Mutating a minibinder against the LCL3 TNase-like domain

The target was the TNase-like domain of the probable endonuclease LCL3 from Clavispora lusitaniae.

Target sequence: RKLYGKVTRVGDGDNFRFFHTPGGVLLGWGWLRKIPDTRSGLKDQTLMVRLCGVDAPERSHFGKPAQPFSEEALQWLQSYVGGRSVTITPYSIDQYKRVVARAQVWRWTGKRDVSAEMLRNGLGVVYEANSGAEFGENEGWYRRLEEKAKRRRRGMWSL

Starting minibinder sequence: QLPPGMTFQEGLWRYIQATLDAQKRKQAKKEAGGDDDEPVEAYFTEEERQISRNVMAEAARQRAQ

All structures and outcomes here were predicted rather than measured, and real binding may differ.

By the model's reckoning, the first design, A60H in helix 2, bound about as well as the starting sequence. Neither could be placed on the target with confidence, so there were no reliable contacts to compare. The starting sequence remained the current lead.

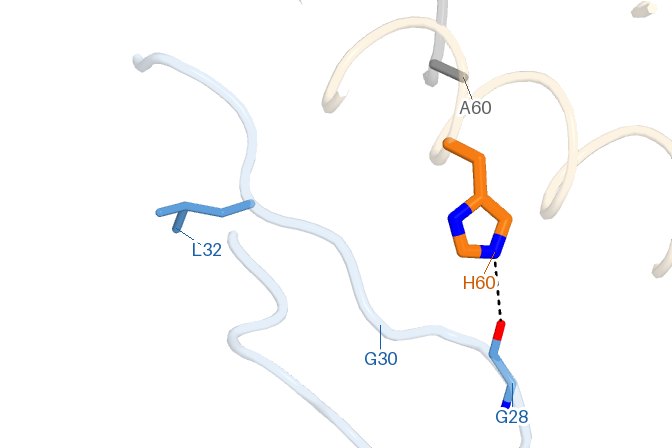
A60H is shown with target G28, G30 and L32, with the old side chain in gray, the new one in orange and target residues in blue. The close-ups each come from a single predicted structure, whose polar contacts are dashed; the text follows the consensus of the predictions, so the two can differ.

The mutation F8Y, in helix 1, was predicted to outperform the current lead by a wide margin. The binder now took a defined position, with Y8 lying against target H20 and R33 and hydrogen bonding to H20. Tyrosine adds only a hydroxyl to phenylalanine, and because hydrogen bonds are directional, that group may have helped single out one binding arrangement. This design became the current lead.

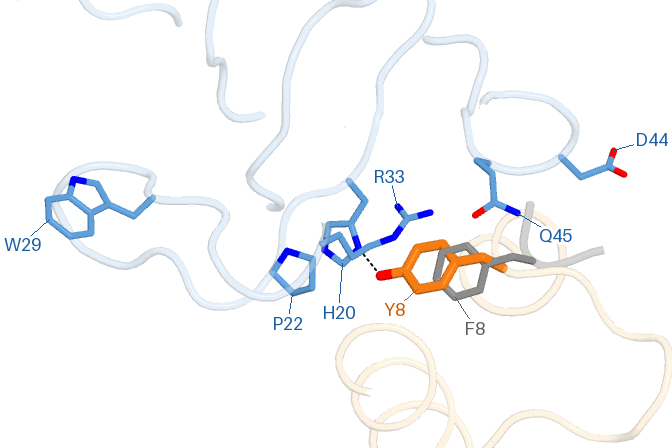
F8Y is shown with target H20, P22, W29, R33, D44 and Q45.

Next came T7S, in a binder loop, and the expected outcome for binding was essentially no change. Serine rested against target D44 as threonine had, suggesting that threonine's methyl group mattered little. Elsewhere, binder R63 lost its hydrogen bond to the backbone of target W31 at no evident cost. T7 was kept.

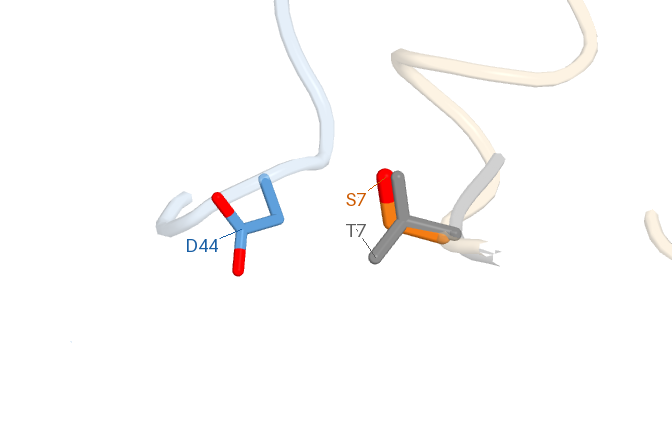
T7S is shown beside target D44.

The R63D design, mutated in helix 2, was computed to bind more loosely than the current lead. Arginine had lain against target W31 and L32 and hydrogen bonded to the W31 backbone. Aspartate made a salt bridge with target R33 and hydrogen bonds to target W31 and the K34 backbone. Binder Y8 and Q9 also gained contacts, but binder Y8, W13 and M56 lost their packing against target H20, K97 and P22, respectively. The new polar bonds apparently did not repay the lost packing, and R63 stayed.

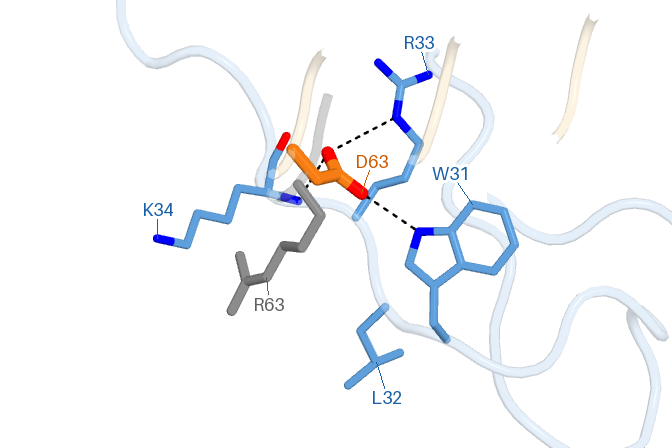
R63D is shown with target W31, L32, R33 and K34.

In the model's estimate, T7Y gave a far weaker binder than the current lead. Threonine had touched target D44, whereas the tyrosine design had no reliable placement at all. Since serine had been tolerated, the large ring may simply not have fitted there. The mutation was discarded.

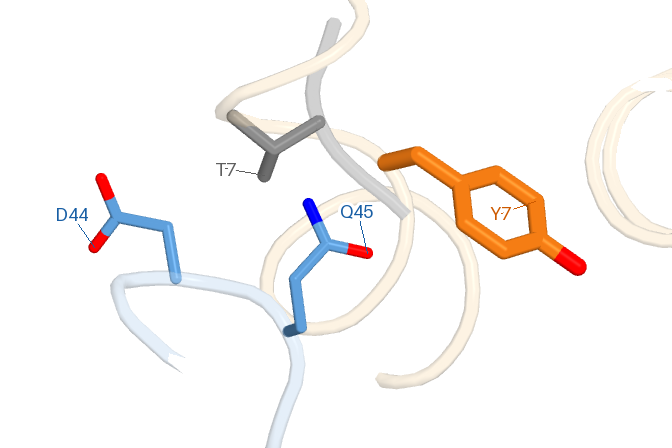
T7Y is shown with target D44 and Q45.

Set against the current lead, I16E in helix 1 fell far short in predicted binding. Isoleucine had nestled among target L3, P90, I93 and V99, and with glutamate the model could no longer settle on a bound position. Burying a charge among such nonpolar side chains strips it of water without offering a partner, which probably explained the loss. I16 was retained.

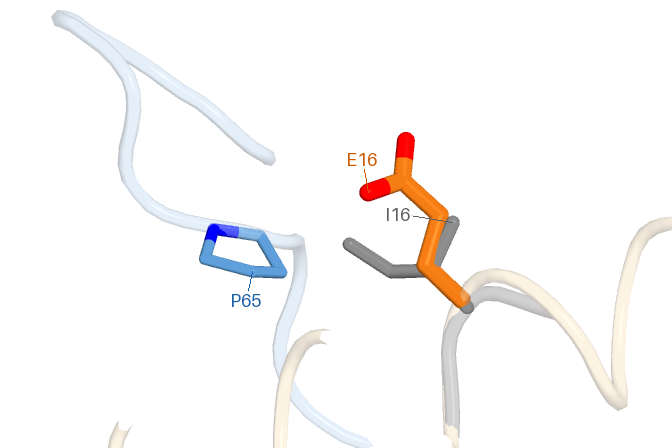
I16E is shown with target P65, with the old binder laid onto the new pose.

Another mutation was made in helix 1, W13L, and the modelled outcome was an improvement in binding. Tryptophan had contacted target L47, I93 and K97, while leucine kept L47 and I93. The contacts alone did not explain the gain, although leucine favors helices and may have fitted this nonpolar patch more easily than the bulky indole. The current lead now carried F8Y and W13L.

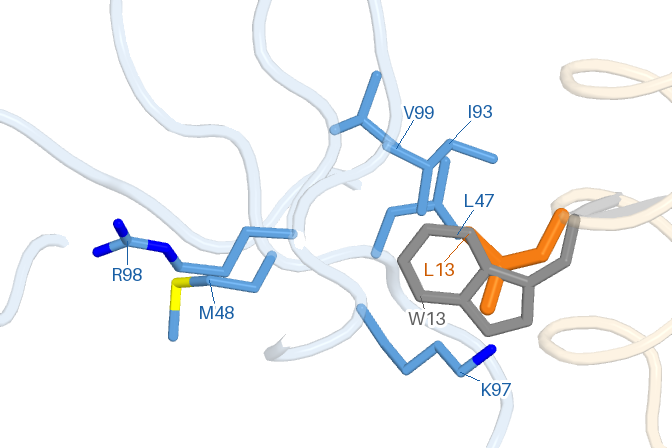
W13L is shown with target residues including L47, I93 and K97.

The D21N design was predicted to bind on a par with the current lead. Neither aspartate nor asparagine at this helix 1 position made a lasting contact with the target, so removing the charge presumably mattered little. Binder T19 gained contact with target R1, and binder R63 with target K34, though the latter brought like charges together. The mutation was set aside.

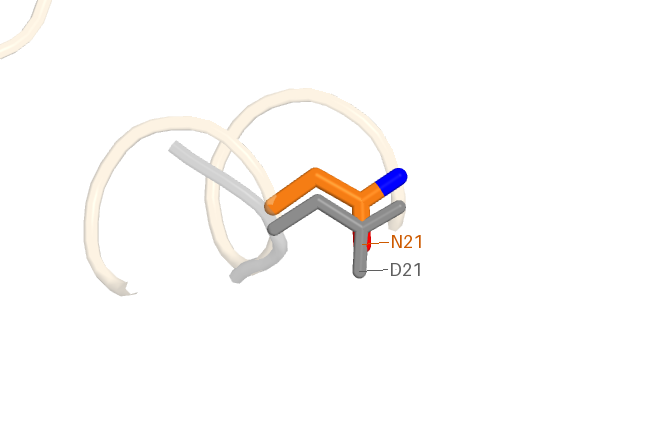
D21N is shown with no target residue close enough to be drawn.

As the model judged it, M56V in helix 2 made a weaker binder than the current lead. Methionine had reached target P22, but valine found no consistent partner. Valine is shorter and, being branched near the backbone, less suited to a helix, and either property could have hurt. New contacts elsewhere, including binder A59 with target L32, did not appear to compensate, so M56 stayed.

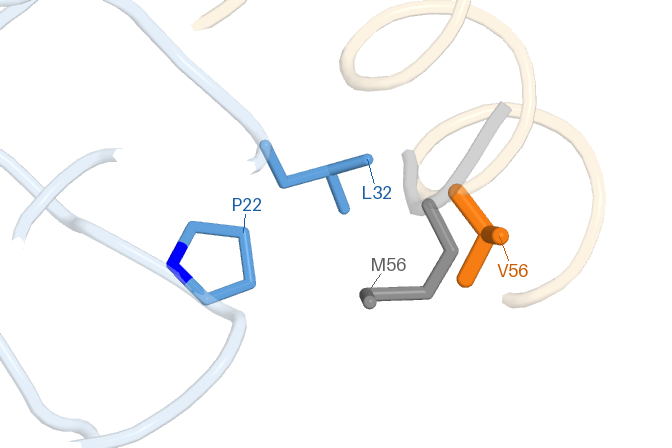
M56V is shown with target P22 and L32.

The mutation L13I roughly matched the current lead in computed binding. Isoleucine kept leucine's contact with target L47 but lost target I93, which binder Q17 now touched. Binder T19 and V40 also met target R1. Taken with W13L, this suggested that position 13 preferred a medium aliphatic side chain, with the exact branching less important. Leucine was kept.

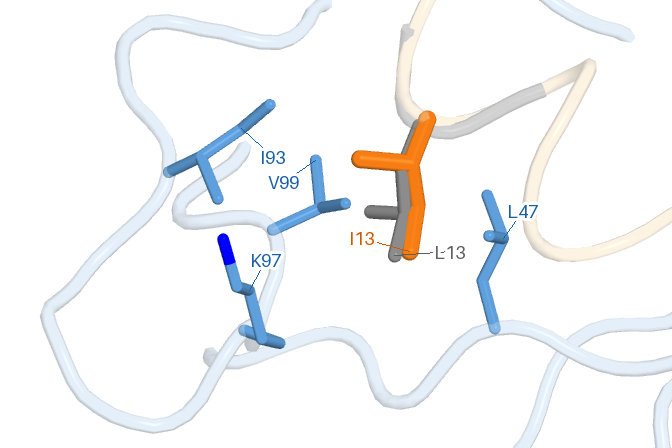
L13I is shown with target L47, I93, K97 and V99.

Position 8 was then mutated back with Y8F, and the predicted result was a decline in binding. Phenylalanine still lay against target R33 but lost both the hydrogen bond and the packing with target H20. Binder I16 also lost target V99, although binder T19 and M56 gained contacts. The reversal supported the view that the hydroxyl helped seat the binder, and Y8 remained.

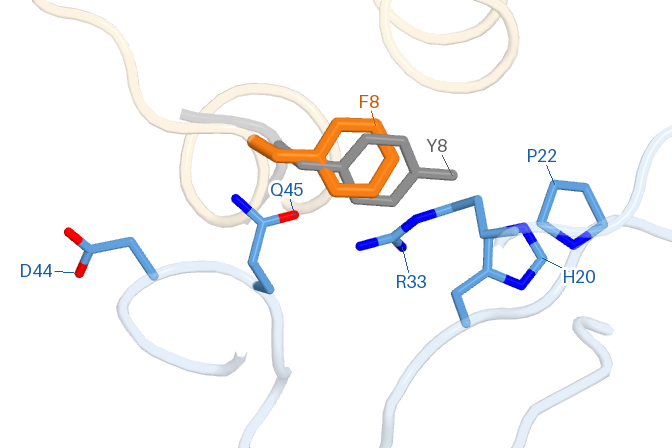
Y8F is shown with target H20, P22, R33, D44 and Q45.

The R63P design was expected to bind less tightly than the current lead. Arginine had stretched along target W31, L32 and R33 and hydrogen bonded to the W31 backbone, whereas proline only grazed target K34. Proline can distort a helix, but aspartate had also done worse here, so the loss of a long side chain was a plausible common cause. Despite added contacts elsewhere, the mutation was dropped.

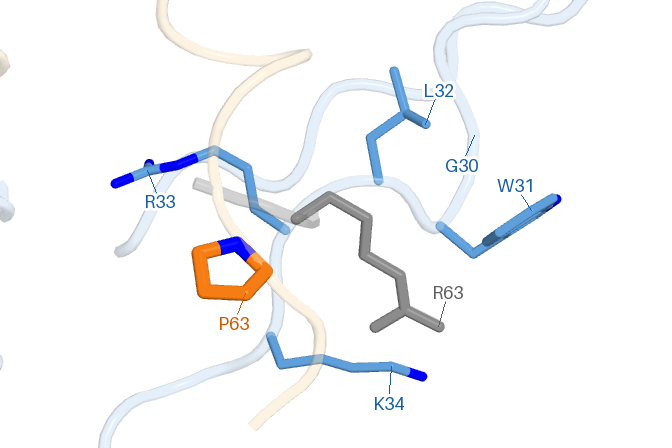
R63P is shown with target G30, W31, L32, R33 and K34.

By the model's reckoning, a design combining G11L, D21N and A64Q was a slightly stronger binder than the current lead. Positions 11 and 21 in helix 1 and 64 in helix 2 had no persistent target contact before or after, so contacts did not explain the gain. Replacing flexible glycine might have steadied helix 1, but G11L and A64Q were not tested singly, and D21N alone had been neutral. All three were carried into the current lead.

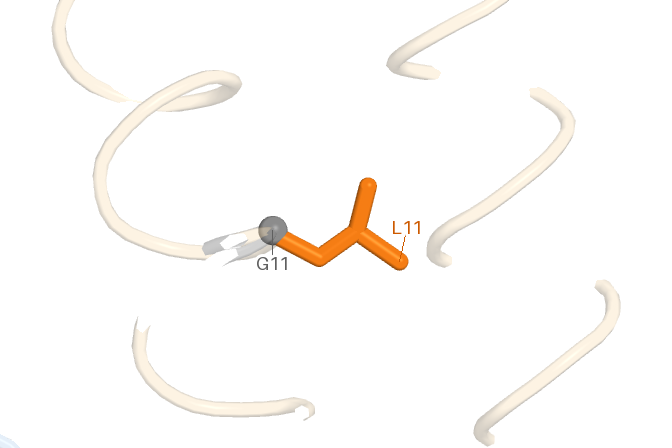
G11L is shown with no target residue near enough to be drawn.

The combination of L20I, Q23E and A59P was predicted to underperform the current lead. In helix 1, I20 kept leucine's contacts with target Y91 and S92, and E23 hydrogen bonded to the backbone of target R1, which glutamine had only brushed. In helix 2, P59 lost alanine's contacts with target P22 and R33. Some contacts formed elsewhere, but binder Y8 no longer packed against target H20 and R33, and binder Q62 lost its hydrogen bond to that arginine. A helix disturbed by proline was a reasonable suspect, though this design could not separate the mutations. None was kept.

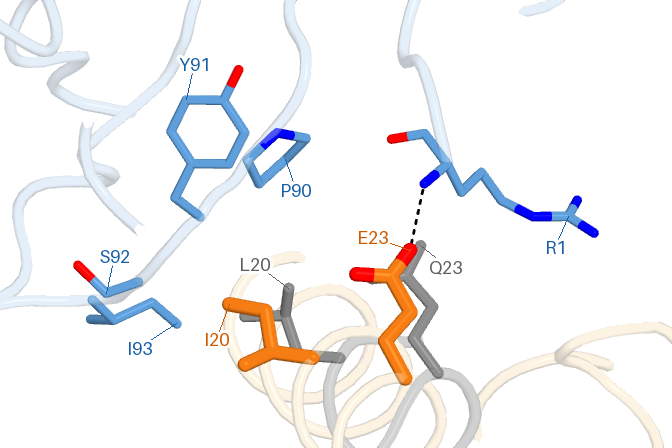
L20I and Q23E are shown with target R1, P90, Y91, S92 and I93.

When Q23E was made alone, the computed outcome for binding was little change. Glutamate turned a glancing contact with target R1 into packing and a salt bridge, and binder Y15 met target L3. Salt bridges compete with water, which may be why this one brought no clear benefit. The result pointed to L20I, A59P or the combination as the source of the previous decline. Q23 stayed.

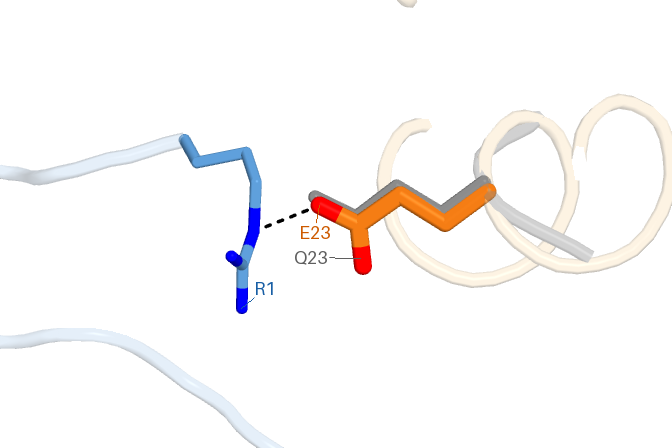
Q23E is shown beside target R1.

The Q17K design, mutated in helix 1, was predicted to bind about as tightly as the current lead. Both side chains only skimmed target I93, which offered lysine's charge no partner. Binder R63 gained a hydrogen bond to the backbone of target W31, while binder L13 lost target I93. The mutation was not adopted.

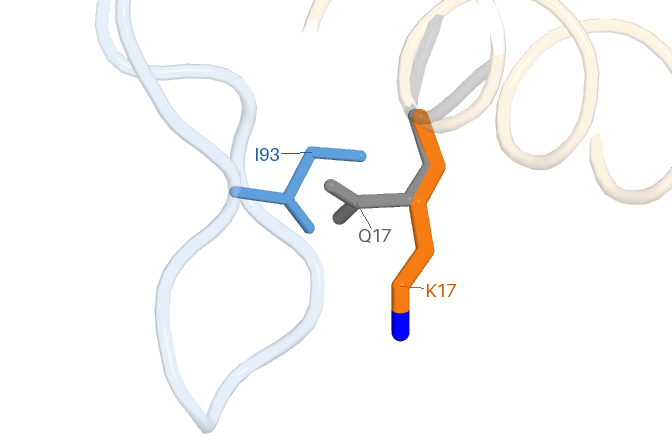
Q17K is shown beside target I93.

The best design overall carried F8Y, G11L, W13L, D21N and A64Q. It was predicted to bind far better than the starting sequence, with moderate confidence in the modelled interface.

Final sequence: QLPPGMTYQELLLRYIQATLNAQKRKQAKKEAGGDDDEPVEAYFTEEERQISRNVMAEAARQRQQ

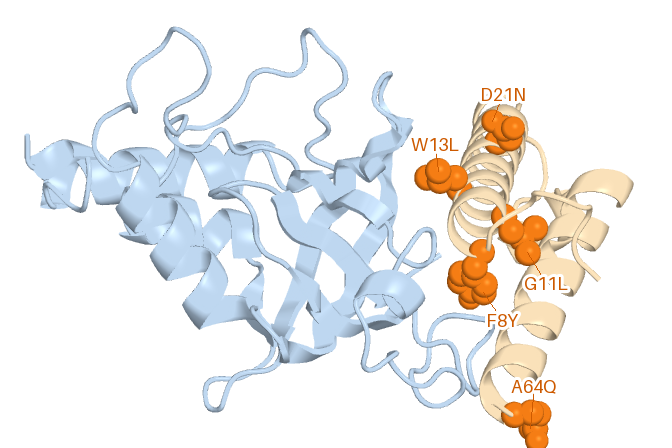
The final complex is shown with the target in pale blue, the binder in pale orange and the side chains that differ from the start as orange spheres.

The predictions favored a largely nonpolar face on helix 1, together with a tyrosine at position 8 that hydrogen bonded to target H20 and lay against target R33. They favored leucine or isoleucine over tryptophan at 13, beside target L47, and a nonpolar residue at 16, among target L3, P90, I93 and V99. Binder L12 and L20 extended this face, and binder Q9 hydrogen bonded to the target backbone at D44 and T46, though these positions were not tested individually.

In helix 2, the predictions favored long side chains at 56 and 63: methionine, although its contact with target P22 was not consistently present, and arginine against target W31 and L32. Binder A59 sat against target P22 and R33, and binder Q62 hydrogen bonded to target R33 and Q45. The predictions argued against bulk at 7, where threonine or serine sufficed, and against glutamate at 16, valine at 56, aspartate or proline at 63, and possibly proline at 59. Added salt bridges brought no predicted gain, so preserving the packing and the Y8 hydrogen bond appeared to matter more.